The site on this target, a reactive intermediate/imine deaminase from Lacticaseibacillus, is mostly helical and mixes greasy side chains with polar and charged ones. A binder must cover the first kind without cutting the others off from water or a partner. Every structure and binding outcome here comes from computation, not experiment.

Target: MIKRLTSTNAPAPIGSYSAATQIGSVLFTSGQLPFIPESKDIPDGIIAQTKQVMANLNHILVDNGTSFDHVAKTTVYINDLKLLPTFDQVYRSYFHDGFPARTAVLVSELPAQTLLEVDMVAEVPED

Starting nanobody: QVKLQESGGGLVQPGGSLRLSCASSVPVSSIILLGWYRQAPGKQRELVAGIFRGGSTDYADSVKGRFTISRDDAKNTVFLQMNSLTTEDTAVYYCNAFDAKSPYGEDYWGQGTQVTVSS

Numbering runs sequentially along each chain, without an antibody scheme. Each swap is made in the working design, the best binder so far, and judged against it.

## Design 1: position 56

Problem: Is S56F predicted to be a downgrade from the starting nanobody?

Solution: No, an upgrade. In CDR2, serine's hydrogen bond to target Q89 gives way to a ring lying against target P85, T86 and Q89, probably burying more surface. Elsewhere, binder D58 and Y104 gain hydrogen bonds to target T86 and N58, while P103 loses its bond to N58 and two contacts with target I47 lapse. S56F is kept.

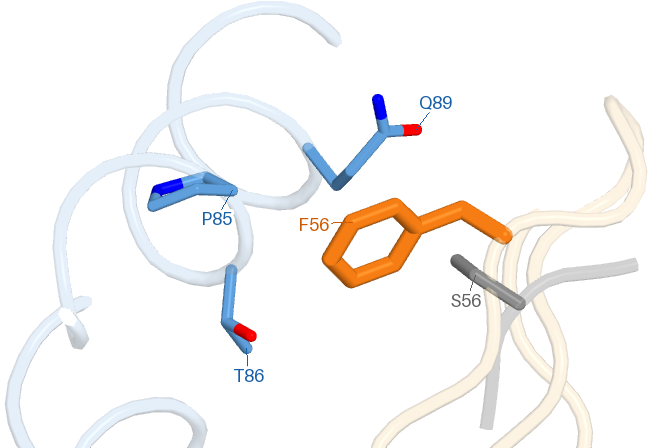
S56F beside target P85, T86 and Q89, with the old side chain gray, the new one orange and target residues blue. In every panel, a dashed line is a polar contact in that particular model; the text follows the consensus of the predictions, so the two can differ.

## Design 2: position 100

Problem: With A100V, does the modelled binder become less sticky?

Solution: No, stickier. This CDR3 residue touches target S93 and Y94 before and after, so valine's extra methyl groups plausibly fill the space better. Binder P103 also reaches target F68. A100V is kept.

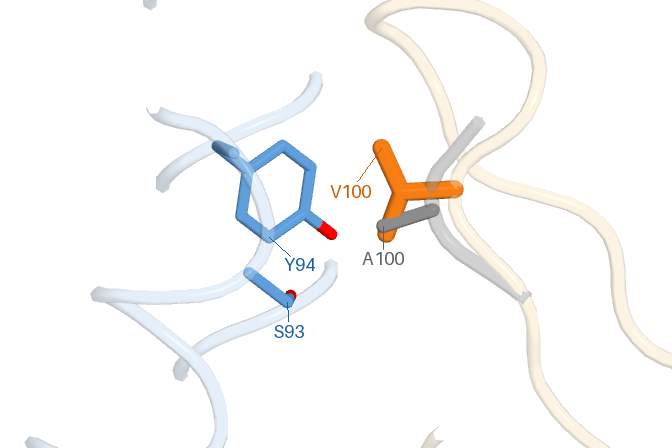
A100V with target S93 and Y94.

## Design 3: positions 52, 56 and 107

Problem: Say we combine F52G, F56L and D107E. Gain, loss or no real change in predicted binding?

Solution: A large loss, with no reliable binding pose. Two CDR2 rings leave the target surface spanning P85, T86, Q89 and V90, and the CDR3 acid that paired with target K51 lengthens. The blame cannot be assigned to one swap.

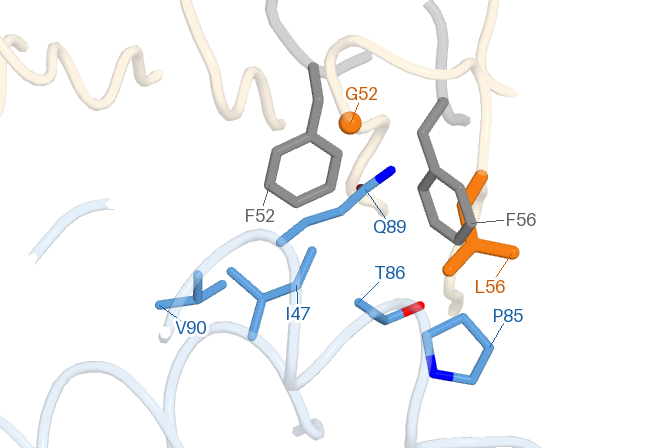
F56L and F52G with target I47, P85, T86, Q89 and V90.

## Design 4: position 52

Problem: Should F52H count as a predicted downgrade?

Solution: Yes, a large one, and the model cannot place the binder with confidence. F52 rests against target T86, Q89 and V90. Histidine is aromatic too, but smaller and more polar, which probably suits this partly greasy patch poorly.

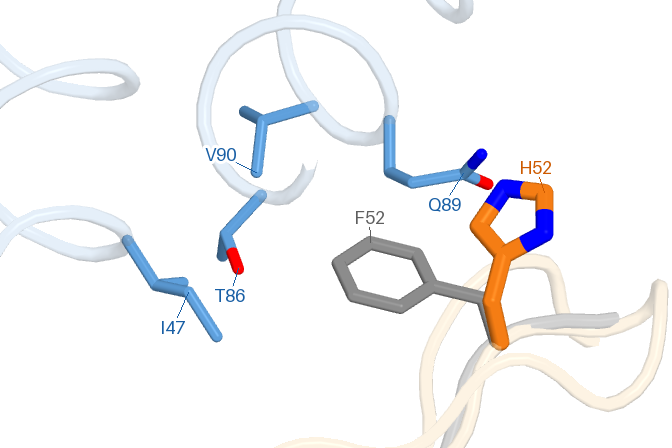
F52H, laid onto the earlier pose, with target I47, T86, Q89 and V90.

## Design 5: position 58

Problem: Is the D58N binder expected to be less sticky?

Solution: Yes, less sticky. The amide preserves this CDR2 residue's hydrogen bond to target T86 and adds contact with target I47. Losing the charge may matter, but the contacts do not explain the drop.

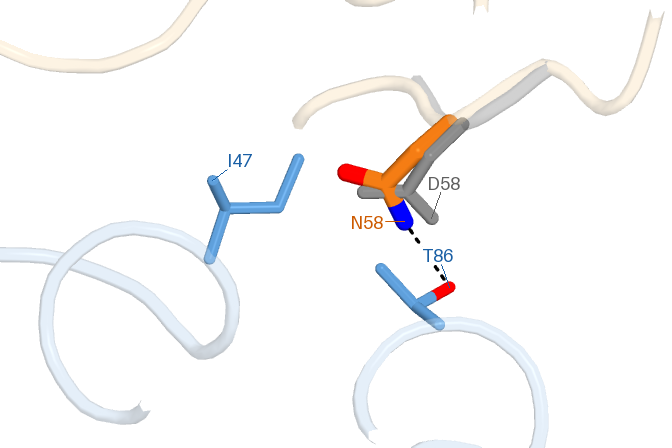
D58N with target I47 and T86.

## Design 6: position 32

Problem: Say we introduce I32V. Gain, loss or no real change in computed binding?

Solution: No real change. The shorter CDR1 side chain still meets target S93, so isoleucine's extra carbon seems dispensable. Binder P103 slips off target F68 at no evident cost. The working design keeps I32.

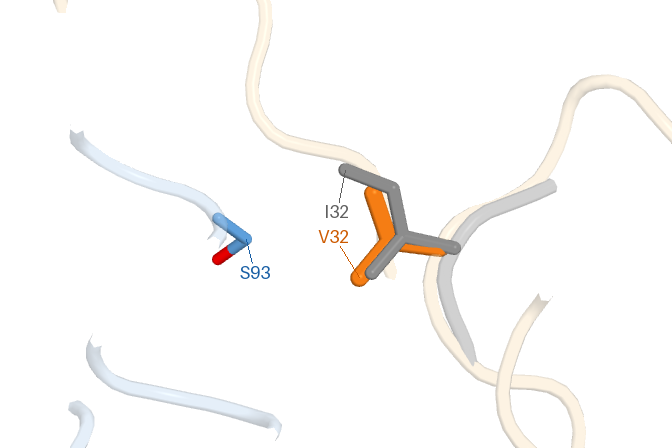
I32V with target S93.

## Design 7: positions 58, 98 and 104

Problem: Do D58Y, F98L and Y104G together make a predicted downgrade?

Solution: Yes, a severe one, leaving no trustworthy pose. Binder D58 had bonded to target T86, and F98 had leaned on target K51. Binder Y104 had covered target A55, N58 and H59, hydrogen bonding to the last two. Any of these disruptions could contribute.

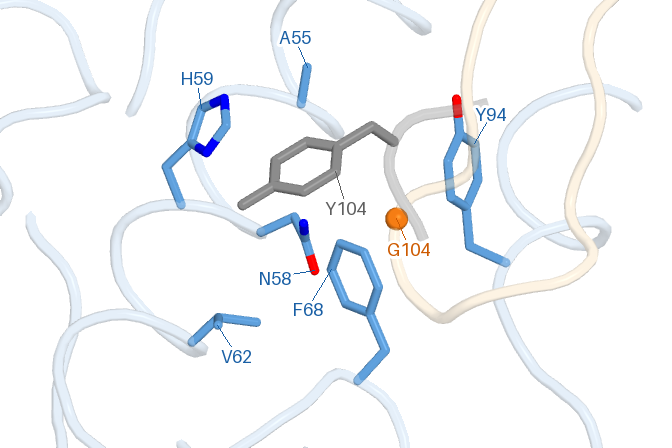
Y104G with target A55, N58, H59, V62, F68 and Y94.

## Design 8: position 104

Problem: Does Y104R make the modelled binder less sticky?

Solution: Yes, far less. Tyrosine offers target A55, N58 and H59 a flat surface and hydrogen bonding, whereas flexible, charged arginine finds no lasting partner. Binder F52 and P103 also lose touch with target T86 and F68, respectively. The ring appears to steady this version of CDR3.

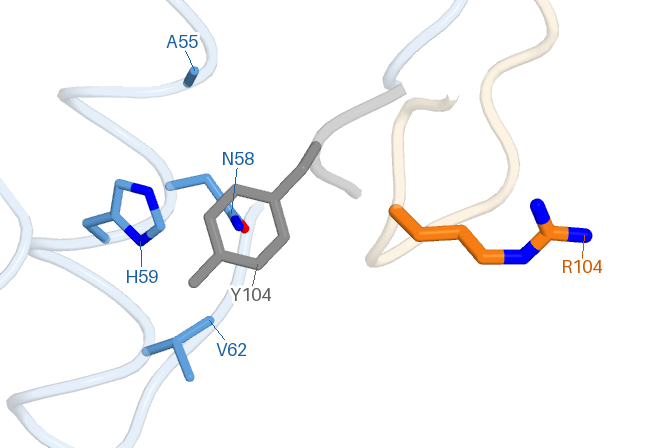
Y104R with target A55, N58, H59 and V62.

## Design 9: position 98

Problem: Say we make F98Y. Gain, loss or no real change in expected binding?

Solution: A loss. This CDR3 ring stays against target K51 and gains a hydrogen bond to target Y94, but binder Y104 lets go of target N58, and P103 of target F68. Accommodating the hydroxyl may displace the loop, costing more than the bond returns.

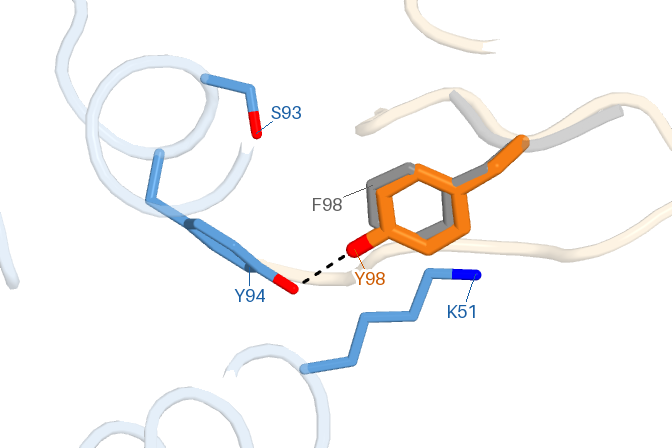
F98Y with target K51, S93 and Y94.

## Design 10: position 103

Problem: Is P103G a downgrade in the prediction?

Solution: No, an upgrade. Proline's contact with target F68 is traded for a backbone hydrogen bond to target N58, perhaps because glycine lets CDR3 bend more freely. The gain comes despite binder Y104 losing its contact with target A55 and its hydrogen bonds to N58 and H59. P103G is kept.

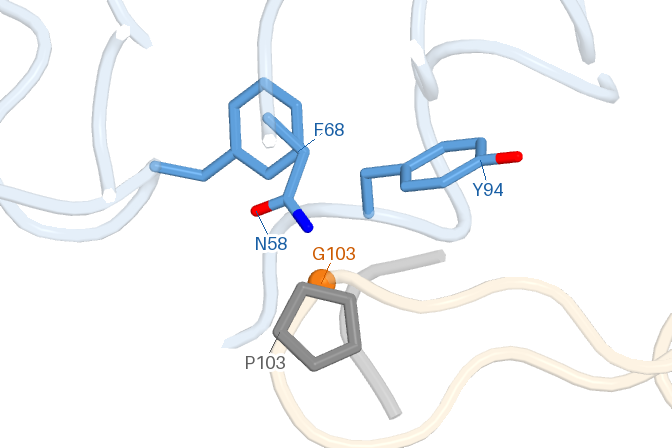
P103G with target N58, F68 and Y94.

## Design 11: positions 32, 102 and 106

Problem: With I32V, S102G and E106Y, is the binder predicted to be less sticky?

Solution: No, stickier, though the contacts do not show why. Binder residue 32 still meets target S93. In CDR3, residue 102 only grazes target N58 and residue 106 has no consistent partner, before or after. I32V alone was neutral earlier, hinting at the other two, but neither is isolated. All three are kept.

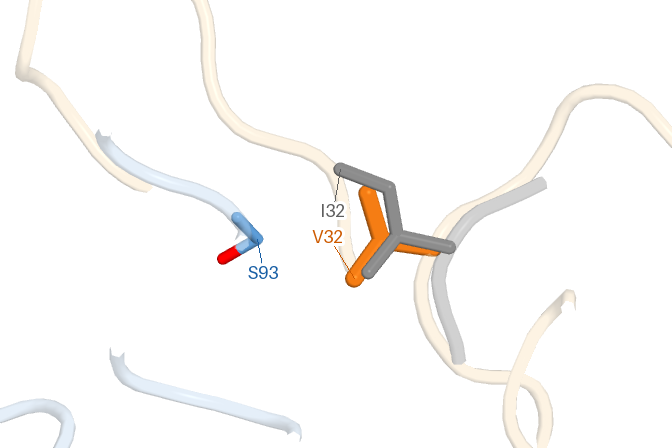
I32V with target S93.

## Design 12: position 98

Problem: Say we introduce F98I. Gain, loss or no real change in modelled binding?

Solution: A large loss. Isoleucine still touches target K51, so the partner alone does not explain it. A flat ring probably covers lysine's hydrocarbon stem better than a branched chain can.

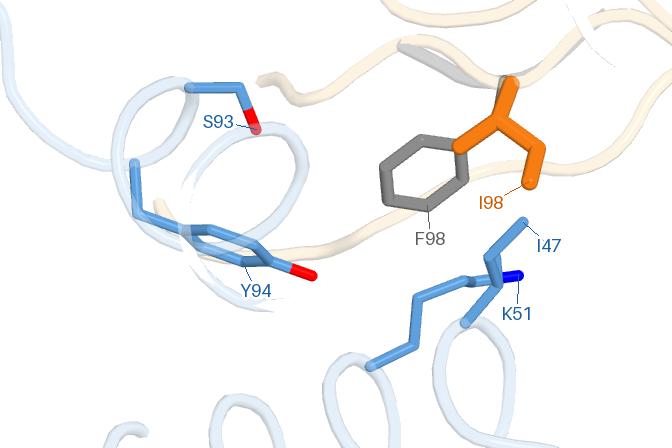
F98I with target I47, K51, S93 and Y94.

## Design 13: position 52

Problem: Should F52L be considered a predicted downgrade?

Solution: Yes, a large one. Leucine retains target I47, Q89 and V90 and even adds T86, but more partners need not mean a closer fit. Since histidine also fared badly, the position seems to need both a ring and a nonpolar surface.

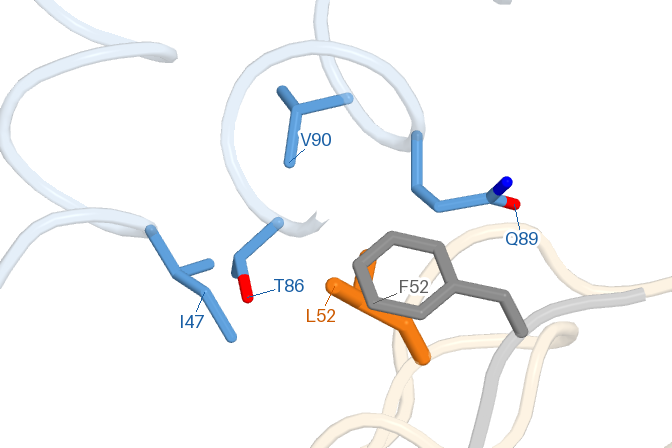
F52L with target I47, T86, Q89 and V90.

## Design 14: position 58

Problem: Does D58S leave the binder less sticky in the model?

Solution: No, about equally sticky. Aspartate now rests against target I47, while serine only brushes I47 and T86. The charge appears unnecessary here, so it is a doubtful explanation for the earlier D58N result. The working design keeps D58.

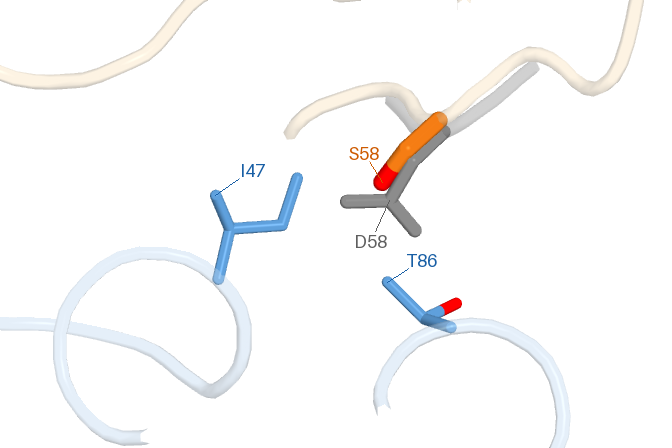
D58S with target I47 and T86.

## Design 15: position 102

Problem: Say we make G102N. Gain, loss or no real change in predicted binding?

Solution: No real change. Either residue merely skims target N58, suggesting a tolerant position at the rim. Binder F52 regains target T86 without clear benefit. G102 stays.

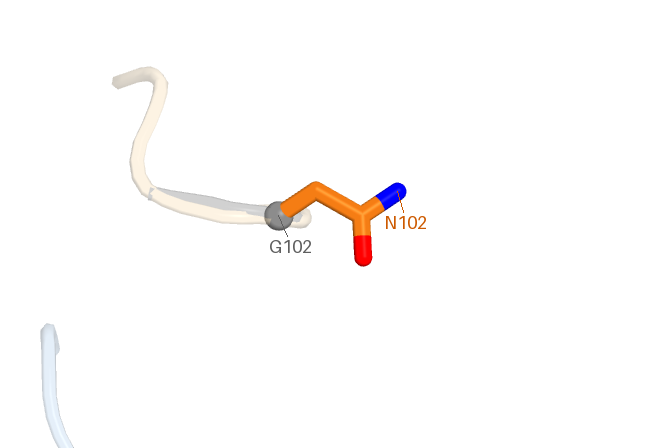
G102N, with no target residue near enough to be drawn.

## Design 16: position 33

Problem: Is L33E expected to be a downgrade?

Solution: Yes, a large one. This CDR1 residue exchanges nonpolar contact with target I47 for a salt bridge to target K51, and the pose shifts. Some new contacts form, but binder F52 leaves target Q89, F56 leaves P85, and F98 leaves K51. The charge pair probably cannot repay the disturbed packing.

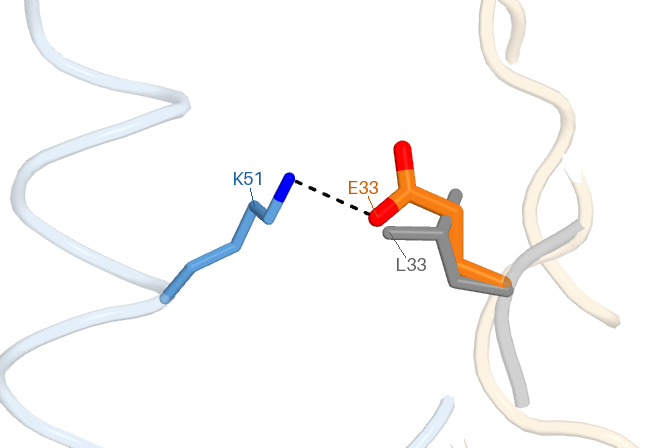
L33E with target K51, the old binder laid onto the new pose.

## Design 17: position 98

Problem: With F98W, does the modelled binder become less sticky?

Solution: No, about equally sticky. Tryptophan keeps target K51 and extends to V90 and Y94 without a clear gain. Taken with the tyrosine and isoleucine results, this suggests a preference for a ring with no protruding hydroxyl. F98 stays.

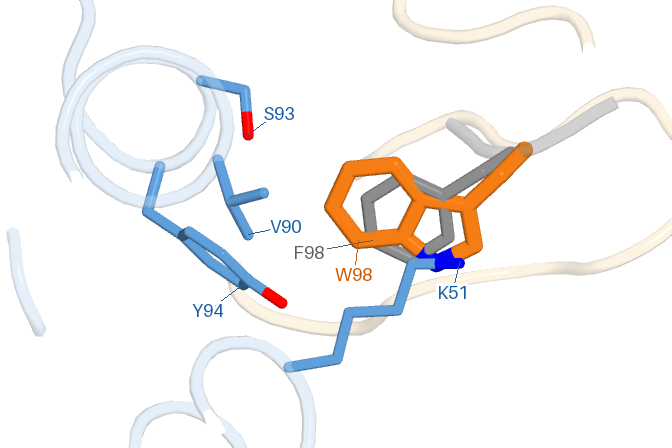
F98W with target K51, V90, S93 and Y94.

## Design 18: position 107

Problem: Say we introduce D107W. Gain, loss or no real change in computed binding?

Solution: A loss. The salt bridge to target K51 gives way to a ring touching target I47, A48 and K51. Binder F52 trades target I47 for T86, and F98 adds V90 and Y94. The extra contact apparently does not make up for leaving the lysine without its countercharge.

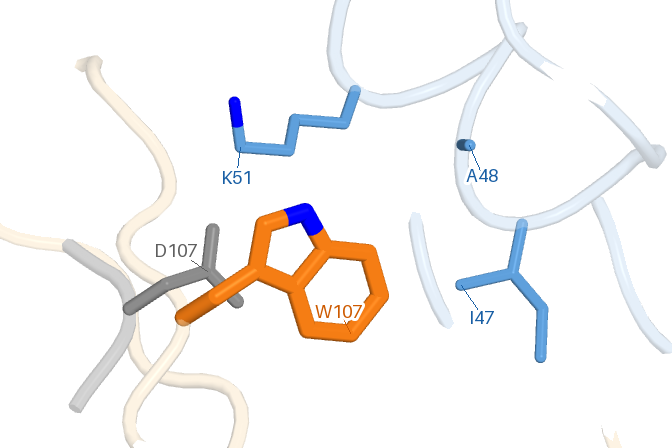
D107W with target I47, A48 and K51.

## What the target wants

The best design overall is Design 11, carrying I32V, S56F, A100V, S102G, P103G and E106Y. Its predicted binding is far better than the starting nanobody's, and its interface is modelled with confidence.

Final nanobody: QVKLQESGGGLVQPGGSLRLSCASSVPVSSIVLLGWYRQAPGKQRELVAGIFRGGFTDYADSVKGRFTISRDDAKNTVFLQMNSLTTEDTAVYYCNAFDVKGGYGYDYWGQGTQVTVSS

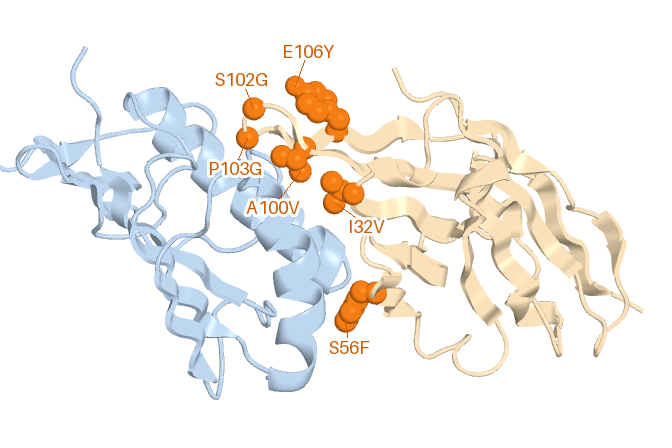
The final complex, with the target pale blue, the binder pale orange and side chains that differ from the start as orange spheres.

The predictions favor a nonpolar core: binder F52 against target I47, Q89 and V90, F56 over target P85, T86 and Q89, and L33 beside target I47. Valines at binder 32 and 100 cover target S93, with V100 also reaching Y94. Target K51 is best served by a ring at binder 98, phenylalanine or tryptophan, together with aspartate at 107. Glycine at binder 103 supplies a backbone hydrogen bond to target N58, while 58 tolerates serine and 102 asparagine.

The predictions disfavor histidine or leucine at 52, isoleucine or tyrosine at 98, glutamate at 33, asparagine at 58 and tryptophan at 107. Arginine at 104 also fares badly, although it is tested only before P103G loosens that tyrosine's contacts. A new hydrogen bond or salt bridge is not favored here when it comes at the expense of the surrounding fit.